The binder covers a patch of a Porphyromonas thioesterase made largely of two loops and the strands beside them. A proline, two leucines and a valine give this surface a nonpolar part, while two arginines, a lysine and a glutamate give it charge.

Target sequence: MAPKSYLYISPTLIVRDYECDIQGVVNHANYLHYMEHARHQFLRIIGDSFSSKHGEGFDMFVTHAELDYHRSLRSDDTFVIGVTIDRKGPLLVVDEDVIRESDGVVVCSGRVHVAGVQDGRLTRGEYFDILMDYCDKHLKPLPFPCPSH

Starting minibinder, 92 residues: MSAREVAEAILRFLDENGFDIRNAELDIISDEDISIDLPNMDVGVFKDGEDWNVWVLLPDGGLLQIARVREADDGSVVVEPDENAEEAARRQ

Predicted structure:
Amino acid sequence: MAPKSYLYISPTLIVRDYECDIQGVVNHANYLHYMEHARHQFLRIIGDSFSSKHGEGFDMFVTHAELDYHRSLRSDDTFVIGVTIDRKGPLLVVDEDVIRESDGVVVCSGRVHVAGVQDGRLTRGEYFDILMDYCDKHLKPLPFPCPSH
Amino acid sequence: MSAREVAEAILRFLDENGFDIRNAELDIISDEDISIDLPNMDVGVFKDGEDWNVWVLLPDGGLLQIARVREADDGSVVVEPDENAEEAARRQ
Repeated sequence: MAPKSYLYISPTLIVRDYECDIQGVVNHANYLHYMEHARHQFLRIIGDSFSSKHGEGFDMFVTHAELDYHRSLRSDDTFVIGVTIDRKGPLLVVDEDVIRESDGVVVCSGRVHVAGVQDGRLTRGEYFDILMDYCDKHLKPLPFPCPSH
Repeated sequence: MSAREVAEAILRFLDENGFDIRNAELDIISDEDISIDLPNMDVGVFKDGEDWNVWVLLPDGGLLQIARVREADDGSVVVEPDENAEEAARRQ
């Protein structure tokens, strides 16, 4: 298994029973919730939060999402979410891999586009440039599986 | 081409393509960022290299790219519509 590097890796998460469908696997919609959780945690790590930016009149919206489901997660599986970011015009592109801890398999690959809106106006993504510059200065790419777990 | 020339070309394009531009509020934020506030949507115009991309934020929350602006060899400003332009006008 070739390691992949992420800008951010979430704390470990455990699949909850209510997240699973009648077939015993995580319902496809819950992967979006896992990915959103990881984006919130990521923003807080760098000293911001969605709520604090909202209080400044800056809102971030997912305008597009793509998911590929490769394997299933089941109750009591543990997983982490690996996050990378890039730009597309005024948007931030966030790639989020849901990684099962038992075997390091990427069970779901997600990509979302995030628009920034300041006081009702679409921005050209200046905040996202600041975010990426901060990350380049302060975050070191993390391989997964992590050698020093 | 100047941000003012780009903004004027885009206003003409919007008018010609069925957007309601009455009481449009044009704000040239910088030489790379133009905002046009329309009655029914926000238009963000962002420089990308030598060209400009035109994005609309619709009242229903949709975000569409509706055009690209470039300078022709003779110095004239050309607005190249995206296939989404007609849809955006219908959804305004």

Every structure and every shift in binding described here comes from computation, not from experiment. Each mutant is built on the best design so far, called the template, and compared with it.

## Glu32Tyr, Phe46Trp and Trp55Ile

The binder's Glu32 forms a salt bridge with target Arg124. Its Phe46, on strand 3, rests against target Pro90, Leu122, Thr123 and Arg124, and its Trp55, on strand 4, also meets Pro90. What happens when all three are replaced?

Predicted affinity falls sharply, and no reliable binding position emerges. The damage cannot be assigned to any one replacement.

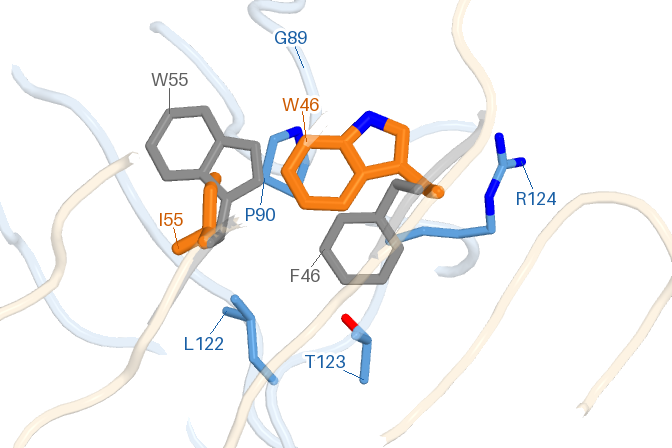
Phe46Trp and Trp55Ile are overlaid on the template's pose near target Pro90 and Leu122 to Arg124, with old side chains gray, new ones orange and target residues blue. Only one of the repeated predictions is pictured each time, with dashes for its possible hydrogen bonds; only those that persist from model to model count as bonds in the text.

## Asp33Pro, Phe46Ala and Leu57Gln

Binder Asp33 lies against target Arg124, near the like charge of Glu126, while binder Leu57 grazes target Val117. How does replacing both fare, together with the ring of Phe46?

The predicted loss is large, leaving no dependable pose. Alanine removes packing surface and proline can disrupt a strand, so several causes are plausible.

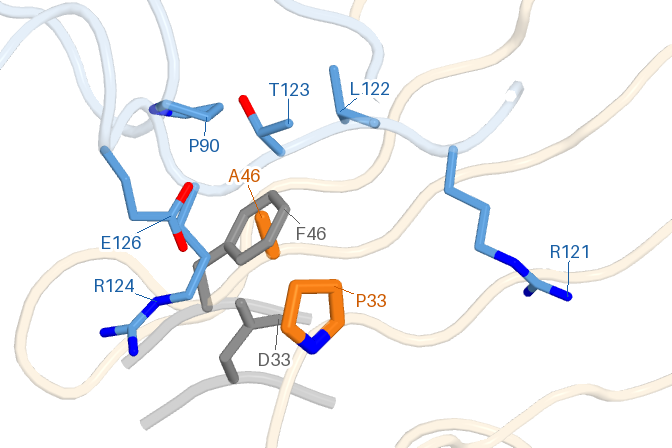
Phe46Ala and Asp33Pro appear with target Pro90, Arg121 to Arg124, and Glu126.

## Ile29Glu, Asp33Lys and Asp42Tyr

Binder Ile29 just reaches target Arg121, and Asp33 sits near target Glu126. Binder Asp42 leans on Arg121 and hydrogen-bonds to the backbone of target Leu122. What does redistributing charge here do?

Predicted affinity rises, and this mutant becomes the template. Glu29 and the unchanged binder Asp37 both form salt bridges with Arg121. Lys33 hydrogen-bonds to the Leu122 backbone and lies along target Arg124, while Tyr42 covers Arg121 and Leu122. Better charge matching probably helps, though no replacement is tested alone.

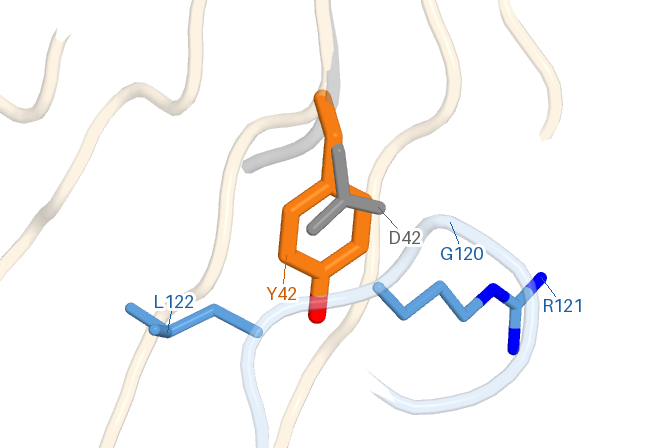
Asp42Tyr is shown beside target Gly120, Arg121 and Leu122.

## Ser35Glu

Ser35, on the binder's strand 2, touches target Arg121. Would an acid suit that spot?

By the model, the mutant is far less likely to bind, and its placement is uncertain. Opposite charges attract, but there may be too little room for a side chain much longer than serine.

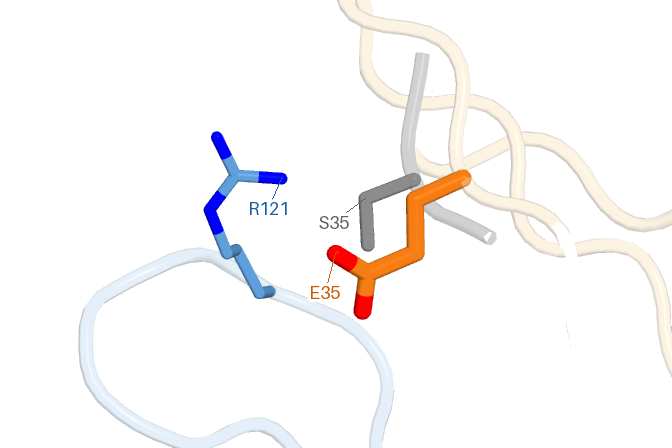
Ser35Glu is drawn with target Arg121.

## Phe46Val

Binder Phe46 spans target Pro90 and the stretch from Leu122 to Arg124. Can a smaller nonpolar residue do its job?

The replacement is predicted to destabilize the complex severely, with no clear docking arrangement. Valine likely lacks the reach to join both target loops.

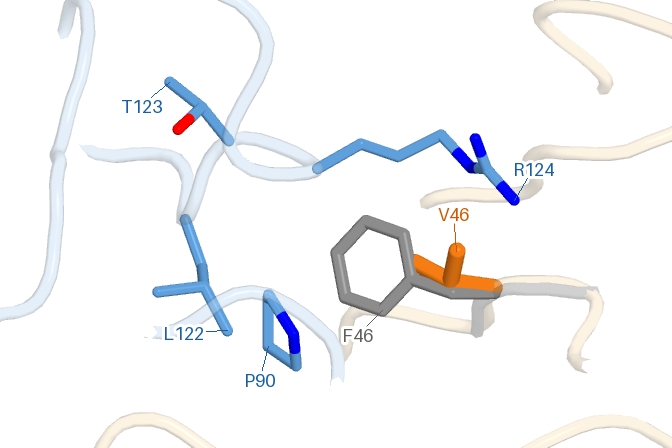
Phe46Val is laid onto the template's pose among target Pro90, Leu122, Thr123 and Arg124.

## Glu29Ile and Tyr42Asn

In the template, Glu29 pairs with target Arg121, and Tyr42 lies against target Arg121 and Leu122. What follows from restoring isoleucine and trading the ring for a small amide?

The mutant is predicted to bind more tightly and takes over as the template. Ile29 hardly meets Arg121, but Asn42 touches it and hydrogen-bonds to the Leu122 backbone. Binder Lys33 gives up its own bond to that backbone and pairs with target Glu126. Binder Ser35 gains a hydrogen bond to Arg121, while Trp55 loses contact with target Leu91. This rearranged polar network may outweigh the lost salt bridge, though the two replacements cannot be separated.

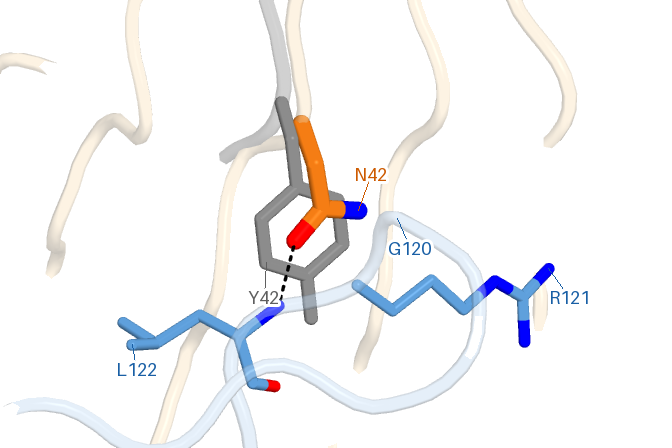
Tyr42Asn appears next to target Gly120, Arg121 and Leu122.

## Leu63Val

On strand 5, the binder's Leu63 nestles against the target's Thr63, Leu91 and Leu122. Does one carbon fewer matter?

It brings a predicted gain, and valine is carried forward. Val63 keeps the same partners, and binder Trp55 now also touches target Gly89. Valine favors strands and may let the surfaces settle closer, although its own contacts do not explain the gain.

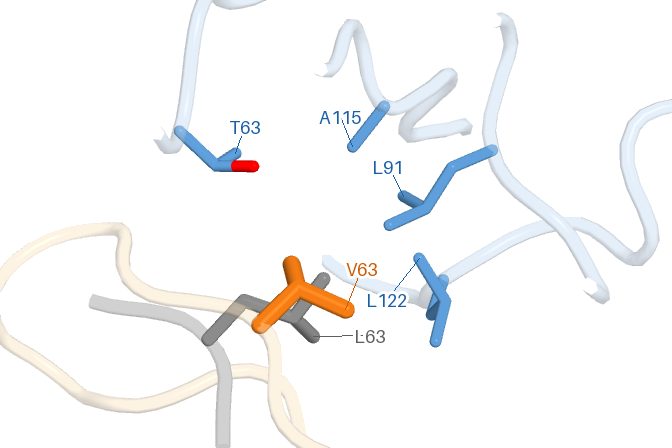
Leu63Val is shown with target Thr63, Leu91, Ala115 and Leu122.

## Gly49Asp

Gly49 sits in a binder loop and makes no lasting contact with the target. What does a negative charge do there?

Predicted affinity is essentially unchanged, so the template stays. Aspartate finds no steady partner either, which probably accounts for the result.

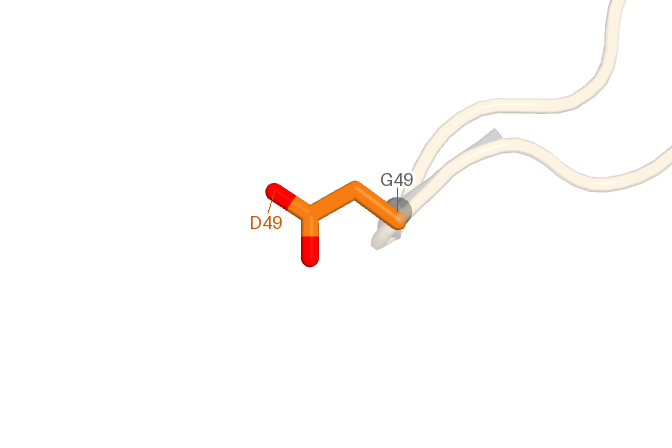
Gly49Asp is shown with no target residue near enough to draw.

## Glu32His and Phe46Gly

Binder Glu32 pairs with target Arg124, and Phe46 lies against that arginine, its loop and target Pro90. Can histidine and glycine stand in?

A large predicted loss follows, and the binder cannot be placed with confidence. Given Phe46Val, the missing ring is the likely cause, but histidine may contribute.

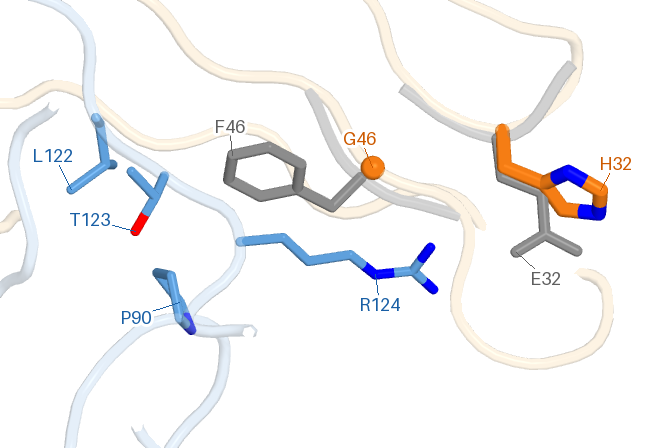
Phe46Gly and Glu32His are superimposed on the template's pose by target Pro90 and Leu122 to Arg124.

## Val63Gln

Binder Val63 contacts target Thr63, Leu91 and Leu122. How does a longer, polar side chain fare among them?

The mutant is predicted to bind much more weakly and has no trustworthy pose. Burying an amide against two leucines probably costs hydrogen bonds to water without replacing them.

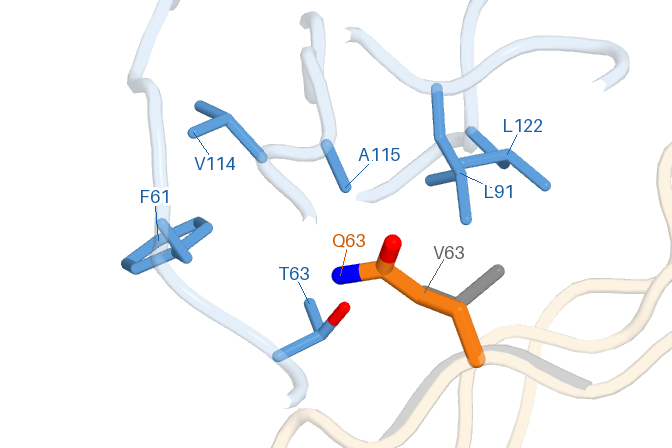
Val63Gln is placed on the template's pose near target Thr63, Leu91, Ala115 and Leu122.

## Gly61Asn

Gly61, also on the binder's strand 5, only brushes target Thr63. Does giving it a side chain make a difference?

The model finds binding about as likely as before, and glycine is kept. Asn61 does rest against target Phe61, but this added contact seems to bring little net benefit.

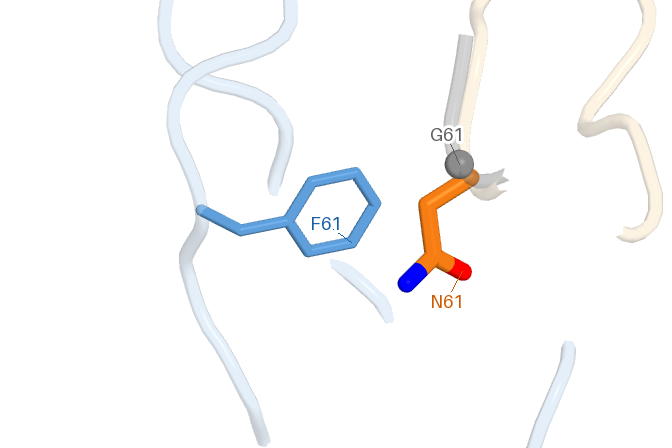
Gly61Asn is drawn beside target Phe61.

## Phe46Arg

Arginine is large and has a flat end. Can it take the place of binder Phe46 against target Pro90 and Leu122 to Arg124?

Predicted affinity drops steeply, and no convincing complex forms. Size alone is apparently insufficient, and a positive charge near Arg124 may add repulsion.

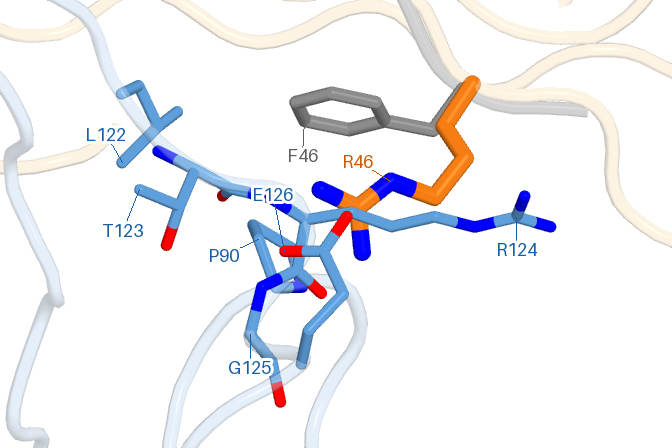
Phe46Arg is overlaid on the template's pose with target Pro90 and Leu122 to Glu126.

## Ser35Trp and Asn42Trp

Binder Ser35 and Asn42 both touch target Arg121, with serine hydrogen-bonding to it and asparagine to the target's Leu122 backbone. Tryptophan can stack on arginine, so what do two of them do?

They are predicted to destabilize the complex greatly, leaving its geometry unresolved. Crowding and lost hydrogen bonds are plausible reasons. Position 35 is the stronger suspect, since position 42 accepts tyrosine in an earlier template.

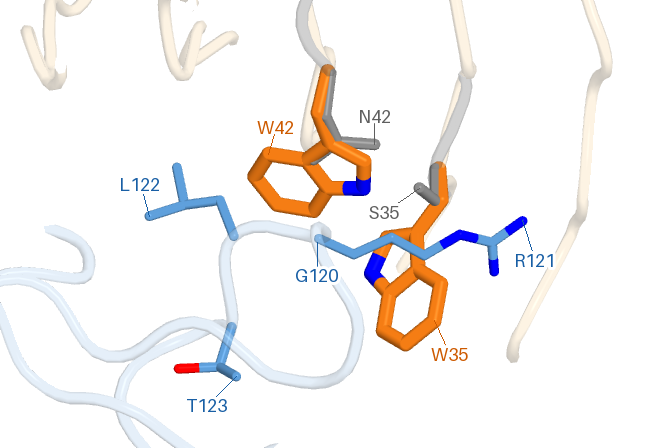
Asn42Trp and Ser35Trp are set onto the template's pose beside target Gly120 to Thr123.

## Leu57Ala

In the current template, Leu57 on strand 4 rests on target Val117. What comes of trimming it to a methyl group?

Predicted affinity falls, plainly but not drastically. Ala57 no longer reaches Val117 and only skims target Leu122, suggesting that leucine supplies useful supporting packing.

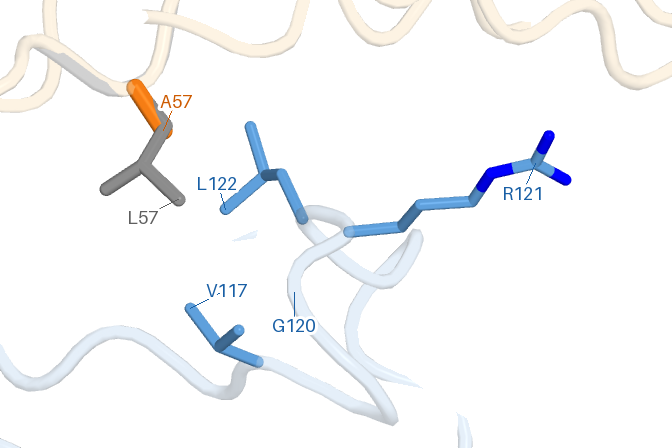
Leu57Ala appears with target Val117, Gly120, Arg121 and Leu122.

## Trp55Gly

Binder Trp55 lies across target Lys88, Gly89 and Pro90. How does the complex respond to removing this side chain?

Binding becomes far less likely by the model, which settles on no firm pose. The broad indole probably holds this part of the target, and glycine may also loosen the binder's strand.

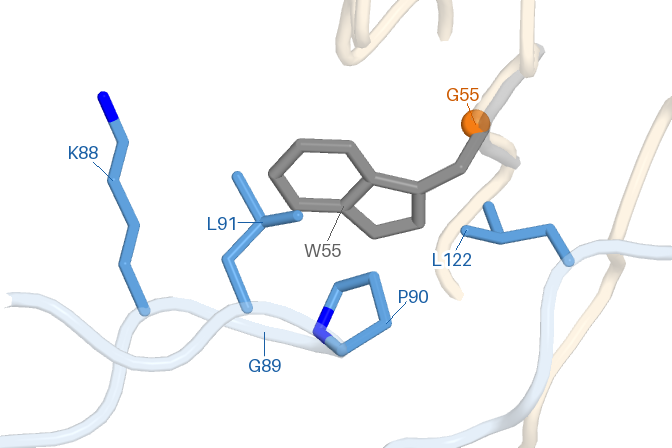
Trp55Gly is mapped onto the template's pose near target Lys88 to Leu91 and Leu122.

## Phe46Glu

The target neighbors of binder Phe46 include positively charged Arg124 as well as Pro90, Leu122 and Thr123. Could a negative side chain serve here?

The result is a heavy predicted loss, without a reliable bound structure. Any attraction to arginine seems unable to repay the lost packing and the cost of burying a carboxylate.

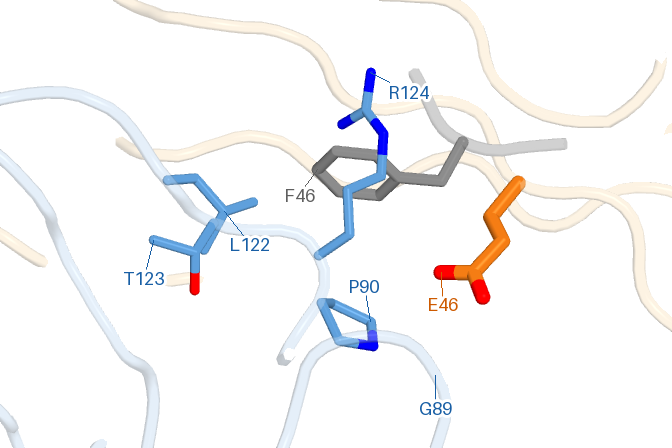
Phe46Glu is shown among target Gly89, Pro90 and Leu122 to Arg124.

## Ser35Tyr, Phe46Lys and Val63Tyr

On the binder, Ser35 bonds to target Arg121, Phe46 bridges the two target loops, and Val63 meets target Thr63, Leu91 and Leu122. What if position 46 gives up its ring while the other two gain one?

Much weaker binding is predicted, with no well-defined pose. Each position is sensitive when changed alone, so any of these replacements could be responsible.

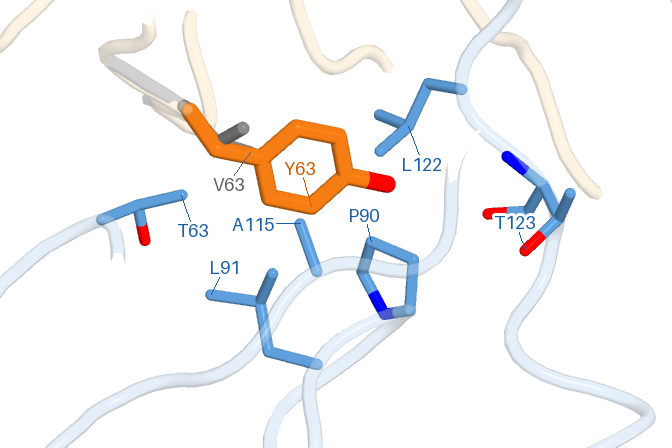
Val63Tyr is laid over the template's pose with target Thr63, Pro90, Leu91 and Leu122.

## Glu32Asp, Asp37Asn and Lys47Arg

Binder Glu32 and Asp37 form salt bridges with target Arg124 and Arg121 respectively, and binder Lys47 hydrogen-bonds through its backbone to Arg124. What do three close chemical relatives change?

There is no appreciable predicted gain or loss, and the template stands. Asp32 keeps the salt bridge, adding packing and a backbone hydrogen bond to Arg124, and Arg47 preserves its backbone bond. Asn37 scarcely reaches Arg121, and binder Ser35 loses its hydrogen bond there. Gains at one arginine may offset losses at the other.

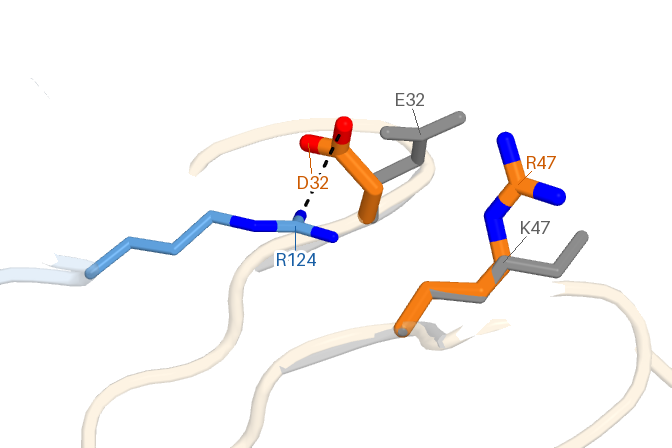
Glu32Asp and Lys47Arg are drawn with target Arg124.

## What the target asks of a binder

The best design in the series differs from the start by Asp33Lys, Asp42Asn and Leu63Val. It is predicted to bind far more tightly than the start, and its interface is modelled with confidence.

Final sequence: MSAREVAEAILRFLDENGFDIRNAELDIISDEKISIDLPNMNVGVFKDGEDWNVWVLLPDGGVLQIARVREADDGSVVVEPDENAEEAARRQ

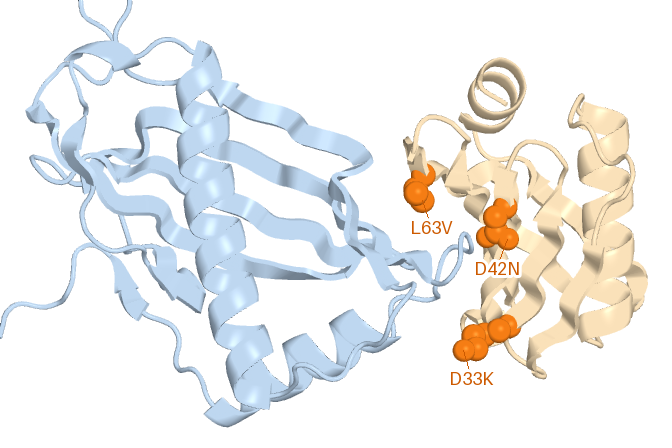
The whole final complex shows the target in pale blue and the binder in pale orange, with side chains that differ from the start as orange spheres.

The predictions favor a nonpolar center on the binder's strands: Phe46 between target Pro90 and the Leu122 to Arg124 loop, Trp55 over target Lys88 to Pro90, and a compact Val63 against target Leu91 and Leu122. Binder Leu57 adds support at target Val117.

Around that center, they favor polar groups matched to the target. The binder's small Ser35 and acidic Asp27 and Asp37 meet Arg121, Asn42 bonds to the Leu122 backbone, an acid at position 32 pairs with Arg124, and Lys33 faces Glu126. Binder positions 47, 49 and 61 appear tolerant of the replacements tried.

The predictions argue against shrinking or charging binder position 46, stripping the side chain from 55, shortening 57, putting a long polar residue at 63, or enlarging 35, even when the new charge looks complementary.